# Nanobody swaps against a DDE-1 domain-containing protein

Target, a DDE-1 domain-containing protein from Coscinodiscophyceae: MWRTLGKEGLAVRAPWPVVDEEDKLLTRQAKFLRDALKTFRTATGKAKKGWKTATILVANDYPQWKIDALLWMQSKYNGGFQDSTFMKDLKTWAAENVSDKKKVKLTMQFVSFMKREVEDVGEMGMDTTCSFDQSAILNESIAYIKSQLSLEELSIARVEDAESVPDKICQNVTPGKPTLWLR

Starting nanobody, numbered sequentially along the chain: QVQLQESGGGLVQAGGSLRLSCAASGTISKVDIMGWYRQAPGKERELVASISINGLINYADSVKGRFTISRDNAKNTVYLQMNSLKPEDTAVYYCAVIAEDRDRGGPTRLYWGQGTQVTVSS

All structures here were computed, and the outcomes are predictions from their binding interfaces rather than measurements.

## CDR2 and the CDR3 contact with target E96

Step 1, N58H/Y59E/R109Y, was predicted to bind far more weakly than the starting template. In CDR2, N58 had hydrogen-bonded to target Q74 and rested against T128, while Y59 only grazed T129. In CDR3, R109 had formed a salt bridge with target E96. The variant could not be placed reliably, and no single swap could be blamed.

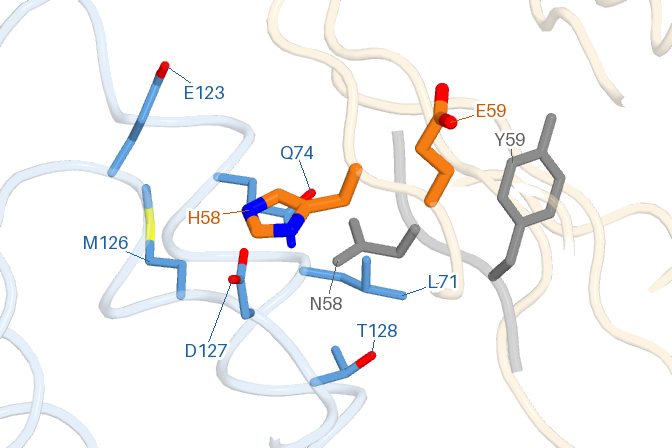
N58H and Y59E near target Q74 and T128, with old side chains gray, new ones orange and target residues blue. Dashes in these pictures mark polar contacts in a single prediction; the text follows the consensus of the predictions, so the two can differ.

Step 2 made the CDR2 swap L56I, and predicted affinity rose. Isoleucine kept leucine's contacts with target Q74 and E123 and also reached Y77, so its differently branched shape may have suited this patch. This became the template.

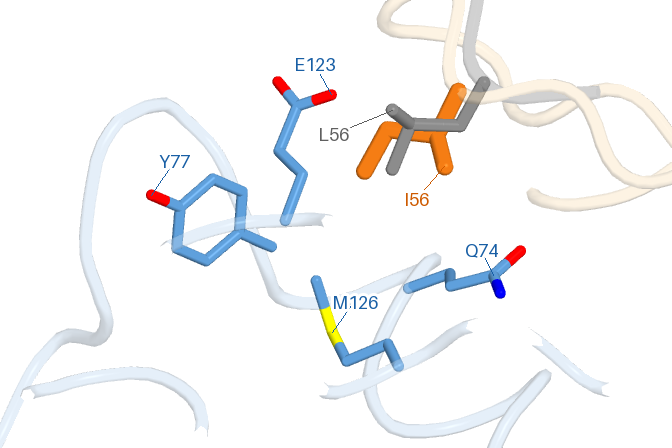
L56I beside target Q74, Y77 and E123.

## The loops along the target's helices

Step 3, D32N/G106D/L110W, ranked higher. L110 in CDR3 had offered a backbone hydrogen bond to target N97, whereas tryptophan laid its broad ring against D68, L71 and W93. In CDR1, N32 stayed against target S75 and added a hydrogen bond to its backbone. D106 put a negative charge near target E96, where glycine had made no lasting contact. Either the ring or the new bond could have helped, and all three swaps were carried forward.

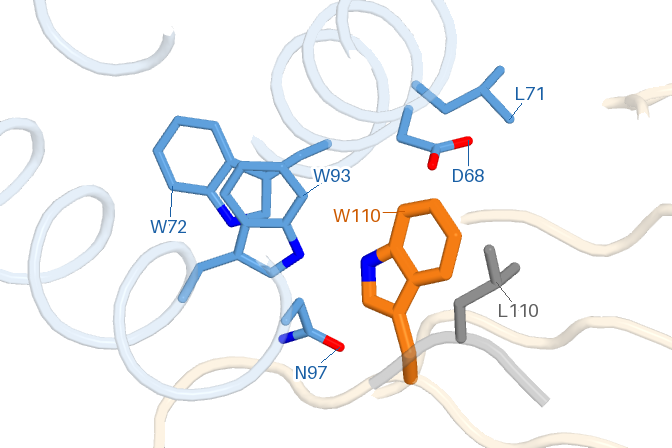
L110W among target D68, L71, W72, W93 and N97.

With S50D/R109A in step 4, predicted binding was sharply reduced, and no trustworthy complex emerged. S50 in CDR2 had touched target L71, an unwelcoming neighbor for a charged aspartate, and alanine could not replace R109's salt bridge to target E96. Either might have been responsible.

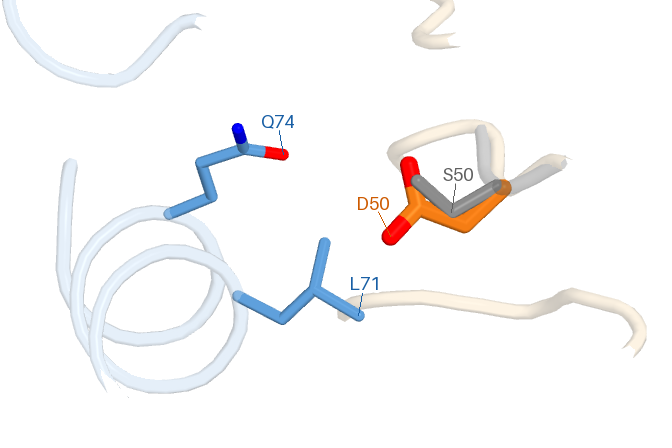
S50D near target L71 and Q74, with the variant laid onto the earlier design's pose.

Step 5, P107W/W110L in CDR3, gave a poorer predicted binder. Leucine gave up the ring's contacts with target D68, L71 and W93 and merely brushed N97. Position 107 traded target D89 for T92 and E96. Losing the aromatic at 110 was a plausible cause, though removing proline could also have reshaped the loop.

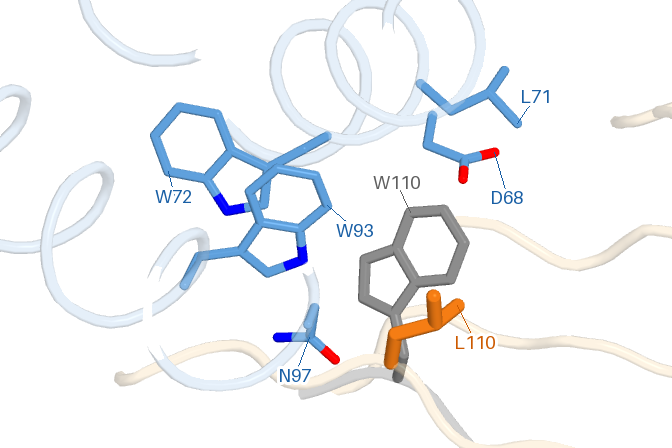
W110L near target D68, L71, W93 and N97.

Predicted affinity fell steeply in step 6, N58K/P107D, which had no dependable binding pose. N58 had hydrogen-bonded to target Q74 and T128, an arrangement a long, charged lysine might not reproduce. P107 had lain against target D89, which could repel an incoming aspartate.

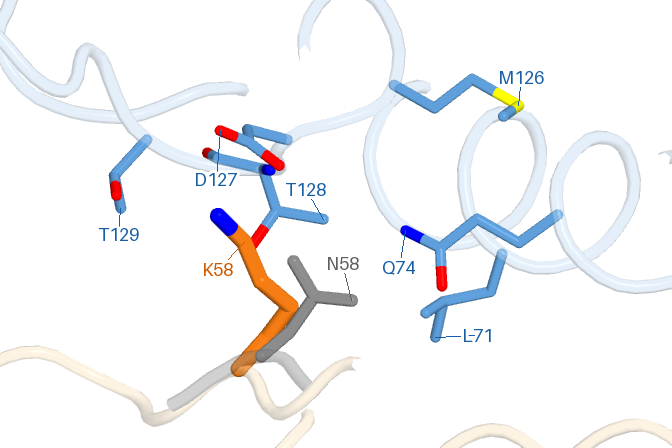
N58K near target Q74, T128 and T129.

## CDR1 and its neighbors around target S75

Step 7, I33V in CDR1, left predicted binding essentially unchanged. Valine still met target Q74 and S75, suggesting that isoleucine's extra carbon was dispensable. The binder's N58 lost its hydrogen bond to target T128 at no evident cost. The template kept I33.

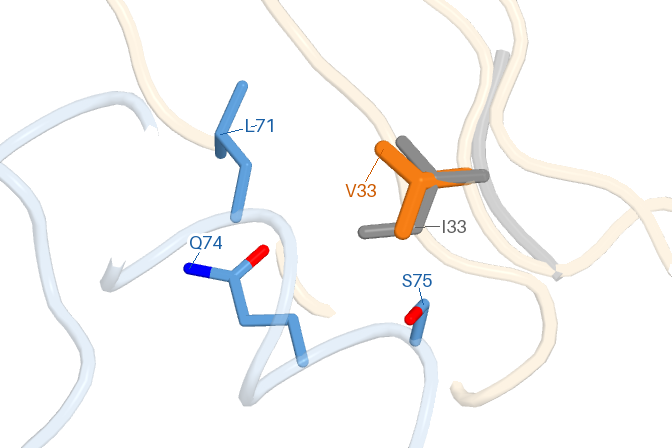
I33V beside target L71, Q74 and S75.

I53S in step 8 ranked about level with the template and was not kept. Neither side chain at this CDR2 position engaged the target consistently, which probably explains why exchanging a hydrophobic group for a polar one mattered so little.

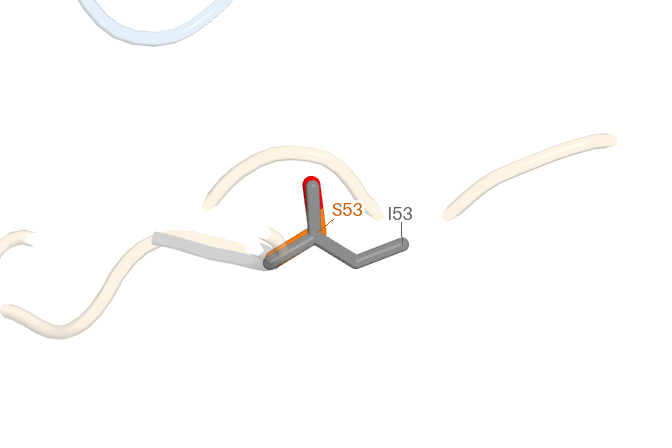
I53S, with no target residue close enough to be drawn.

Step 9 combined N32H/S50G/T108P, and predicted affinity held about steady. Histidine preserved asparagine's hydrogen bond to the backbone of target S75. Glycine dropped S50's contact with target L71, and proline lost T108's faint contacts with W72, S75 and K76. These losses seemed tolerable in this combination, but none of the swaps was adopted.

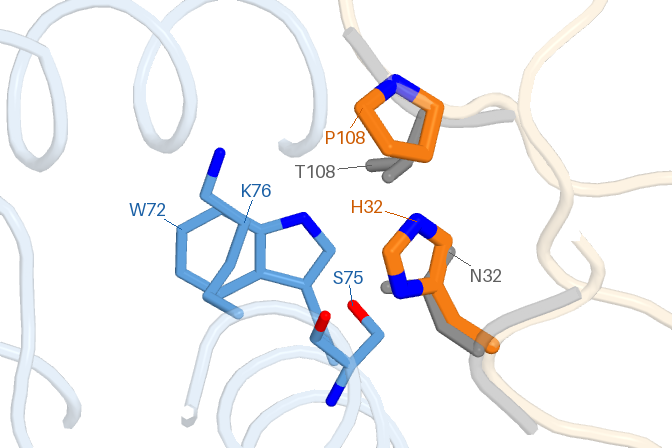
N32H and T108P near target W72, S75 and K76.

## CDR3 and the CDR2 edge

Step 10, I33V/W110F, was predicted to bind more tightly. Valine again retained target Q74 and S75. Phenylalanine held on to target D68 and W93 but let go of L71. Elsewhere in CDR3, I98 gained contact with target W72 and R104 formed a salt bridge with E96.

Because I33V alone had been neutral on the same template, W110F was the likelier source of the gain. Perhaps the smaller ring let the loop settle better. Both swaps entered the template.

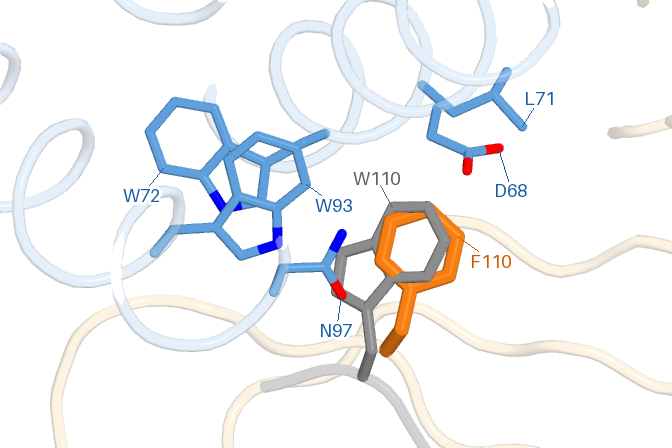
W110F among target D68, L71, W72 and W93.

Predicted binding was about the same after step 11, Y59D/R104K, so the template stood. Position 59 skimmed target T129 as either residue. Lysine kept the positive charge at 104 but lost the salt bridge to target E96, suggesting that this bridge was not essential.

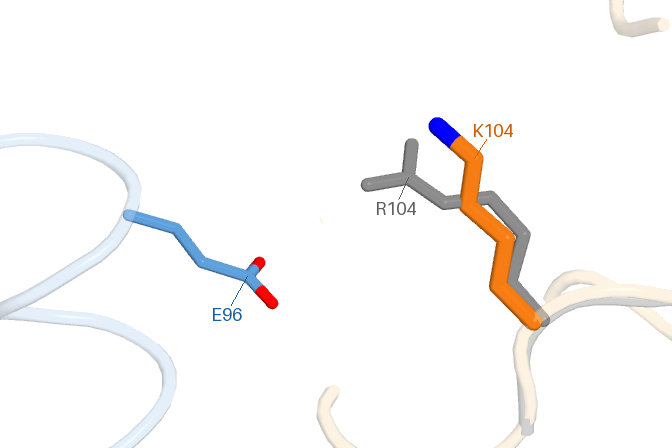
R104K near target E96.

Step 12, I56A, made little difference to predicted affinity and was not retained. Alanine no longer reached target Q74 or E123. The binder's N54 lost its hydrogen bond to the backbone of target Y77, while N58 switched its bonding from Q74 to T128. Those new bonds may have offset the losses.

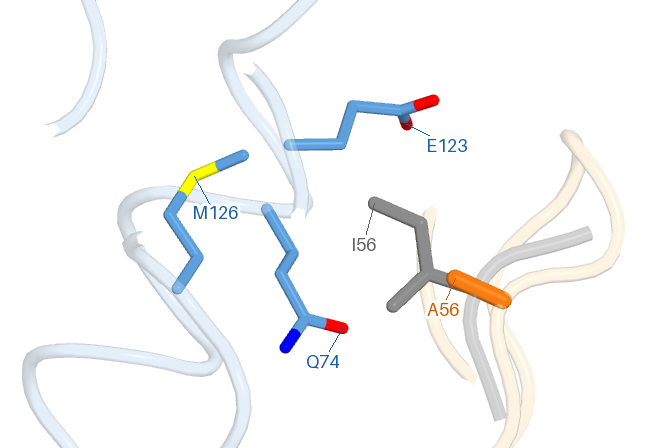
I56A near target Q74, E123 and M126.

R104Y ranked lower in step 13 and was dropped. Tyrosine lost the salt bridge to target E96, and the binder's I98 and P107 came away from target W72 and D89, respectively. Since lysine had lost the same bridge without a penalty, the cause may have been the missing positive charge or a disturbed loop.

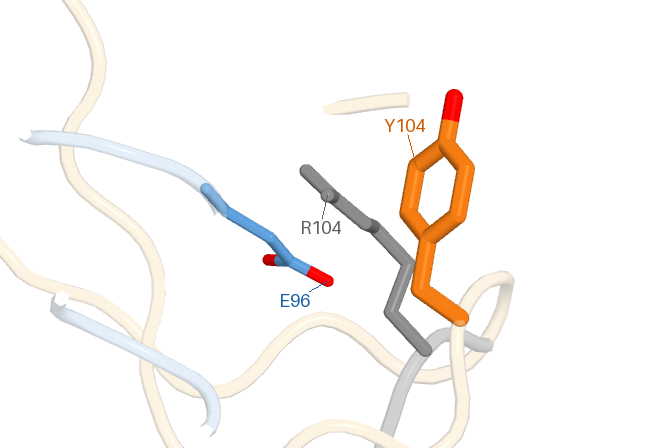
R104Y near target E96.

Step 14, I98V/R109Y, was predicted to bind more weakly than the template. I98 had spanned target L71, W72 and S75, but the shorter valine reached only S75. Tyrosine lay against target E96 without arginine's charge pairing. Both losses could have contributed. This variant still had a modelled pose, hinting that R109Y alone did not account for step 1, although the templates differed.

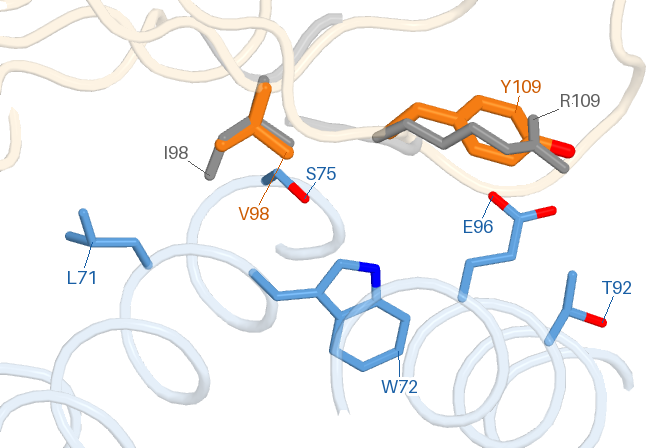
I98V and R109Y near target L71, W72, S75 and E96.

For step 15, N32H/I56V, predicted binding was reduced. Histidine again kept the bond to the backbone of target S75, while valine made only glancing contact with Q74 and E123. The binder's N54 lost its bond to target Y77, and I98 and T108 loosened their hold on W72. The even smaller alanine had been tolerated at 56, so size alone did not explain the result.

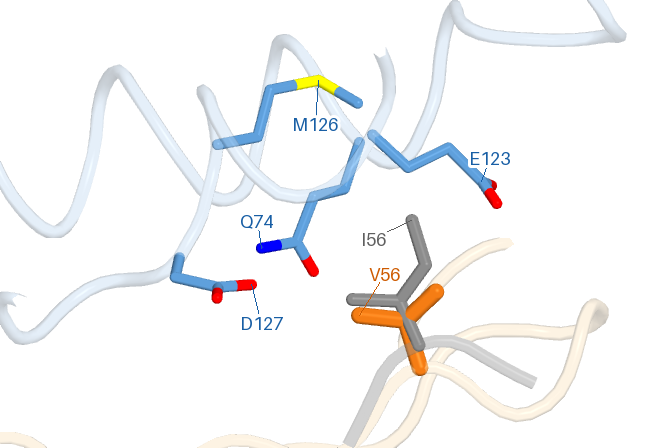
I56V near target Q74, E123 and M126.

Step 16 introduced T108I, and predicted affinity fell. In this template, T108 hydrogen-bonded to target W72 and S75 and leaned on K76. Isoleucine, also branched but lacking a hydroxyl, only rested against S75, and neighboring CDR3 contacts with target W72, W93 and E96 disappeared. Proline had been tolerated in step 9, when T108 was scarcely engaged, so threonine's value probably depended on how the loop sat.

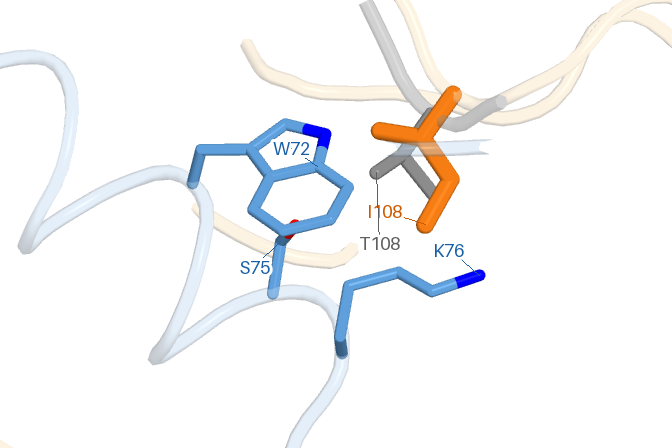
T108I beside target W72, S75 and K76.

S52R/N58W in step 17 gave a much poorer predicted binder, with no credible placement on the target. S52 had just reached target Q74, while N58 had hydrogen-bonded to it and touched T128. Two bulky replacements may have crowded this part of CDR2.

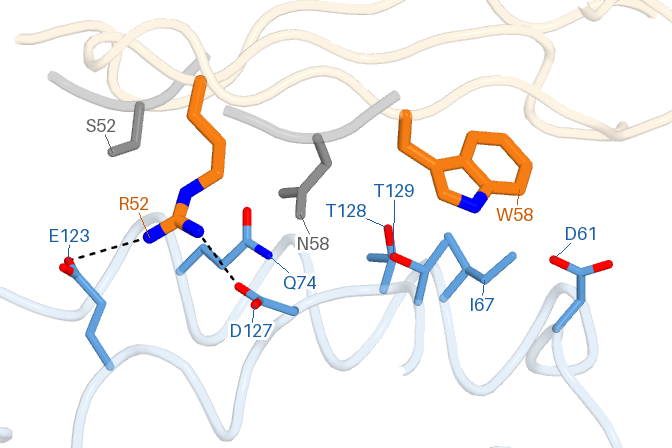
S52R and N58W near target Q74, E123 and T128.

Step 18, D106E, left predicted binding roughly unchanged and was not adopted. The longer acid reached target K76 to form a salt bridge but, like aspartate, remained near the negatively charged D89. The added attraction brought no clear benefit, possibly because such ion pairs compete with water.

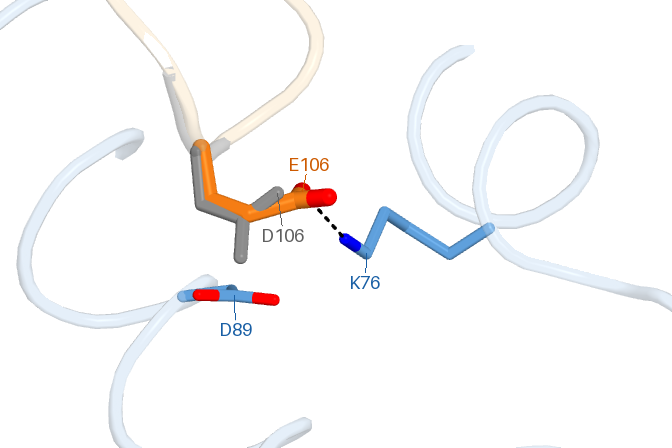
D106E near target K76 and D89.

## The whole interface

The best design was the template from step 10, carrying D32N/I33V/L56I/G106D/L110F. It ranked far higher than the start and had a confidently predicted interface.

Its sequence: QVQLQESGGGLVQAGGSLRLSCAASGTISKVNVMGWYRQAPGKERELVASISINGIINYADSVKGRFTISRDNAKNTVYLQMNSLKPEDTAVYYCAVIAEDRDRGDPTRFYWGQGTQVTVSS

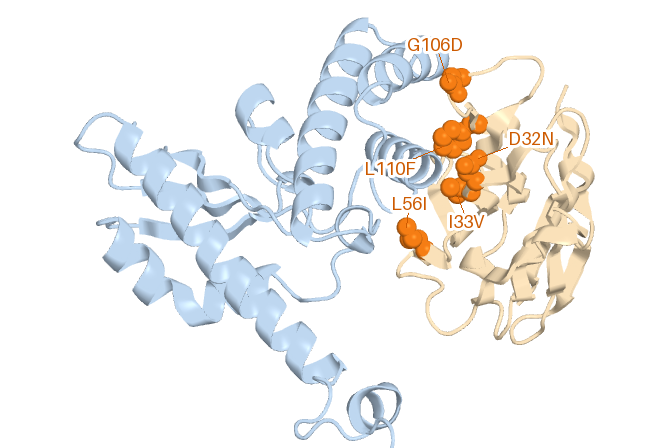
The final complex, with the target pale blue, the binder pale orange and side chains that differ from the start as orange spheres.

The predictions favor a binder that covers the target's helical surface from Q64 to S75 and reaches across to W93 and E96. Framework Y37 and L47 supplied part of that cover but were never varied. In CDR3, the models favor an aromatic at 110 against target D68 and W93, with phenylalanine apparently ahead of tryptophan, and threonine at 108 for hydrogen bonds to W72 and S75. They also favor positive side chains at 104 and 109 near target E96, isoleucine at 98 over L71 and W72, and proline at 107. The evidence for 98, 107 and 109 came only from combined swaps.

In CDR2, the predictions favor keeping the small, polar N58 beside target Q74 and T128. Every variant that replaced it lost its pose, though each carried other swaps too. Isoleucine outranked leucine at 56, yet alanine was tolerated. In CDR1, asparagine or histidine at 32 could bond to the backbone of target S75, and valine sufficed at 33. Positions 53 and 106 accepted the single swaps tried.

The models argue against tyrosine at 104 and isoleucine at 108. More tentatively, they disfavor bulk around 52 and 58, a charge at 50 against target L71, and an acid at 107 facing target D89.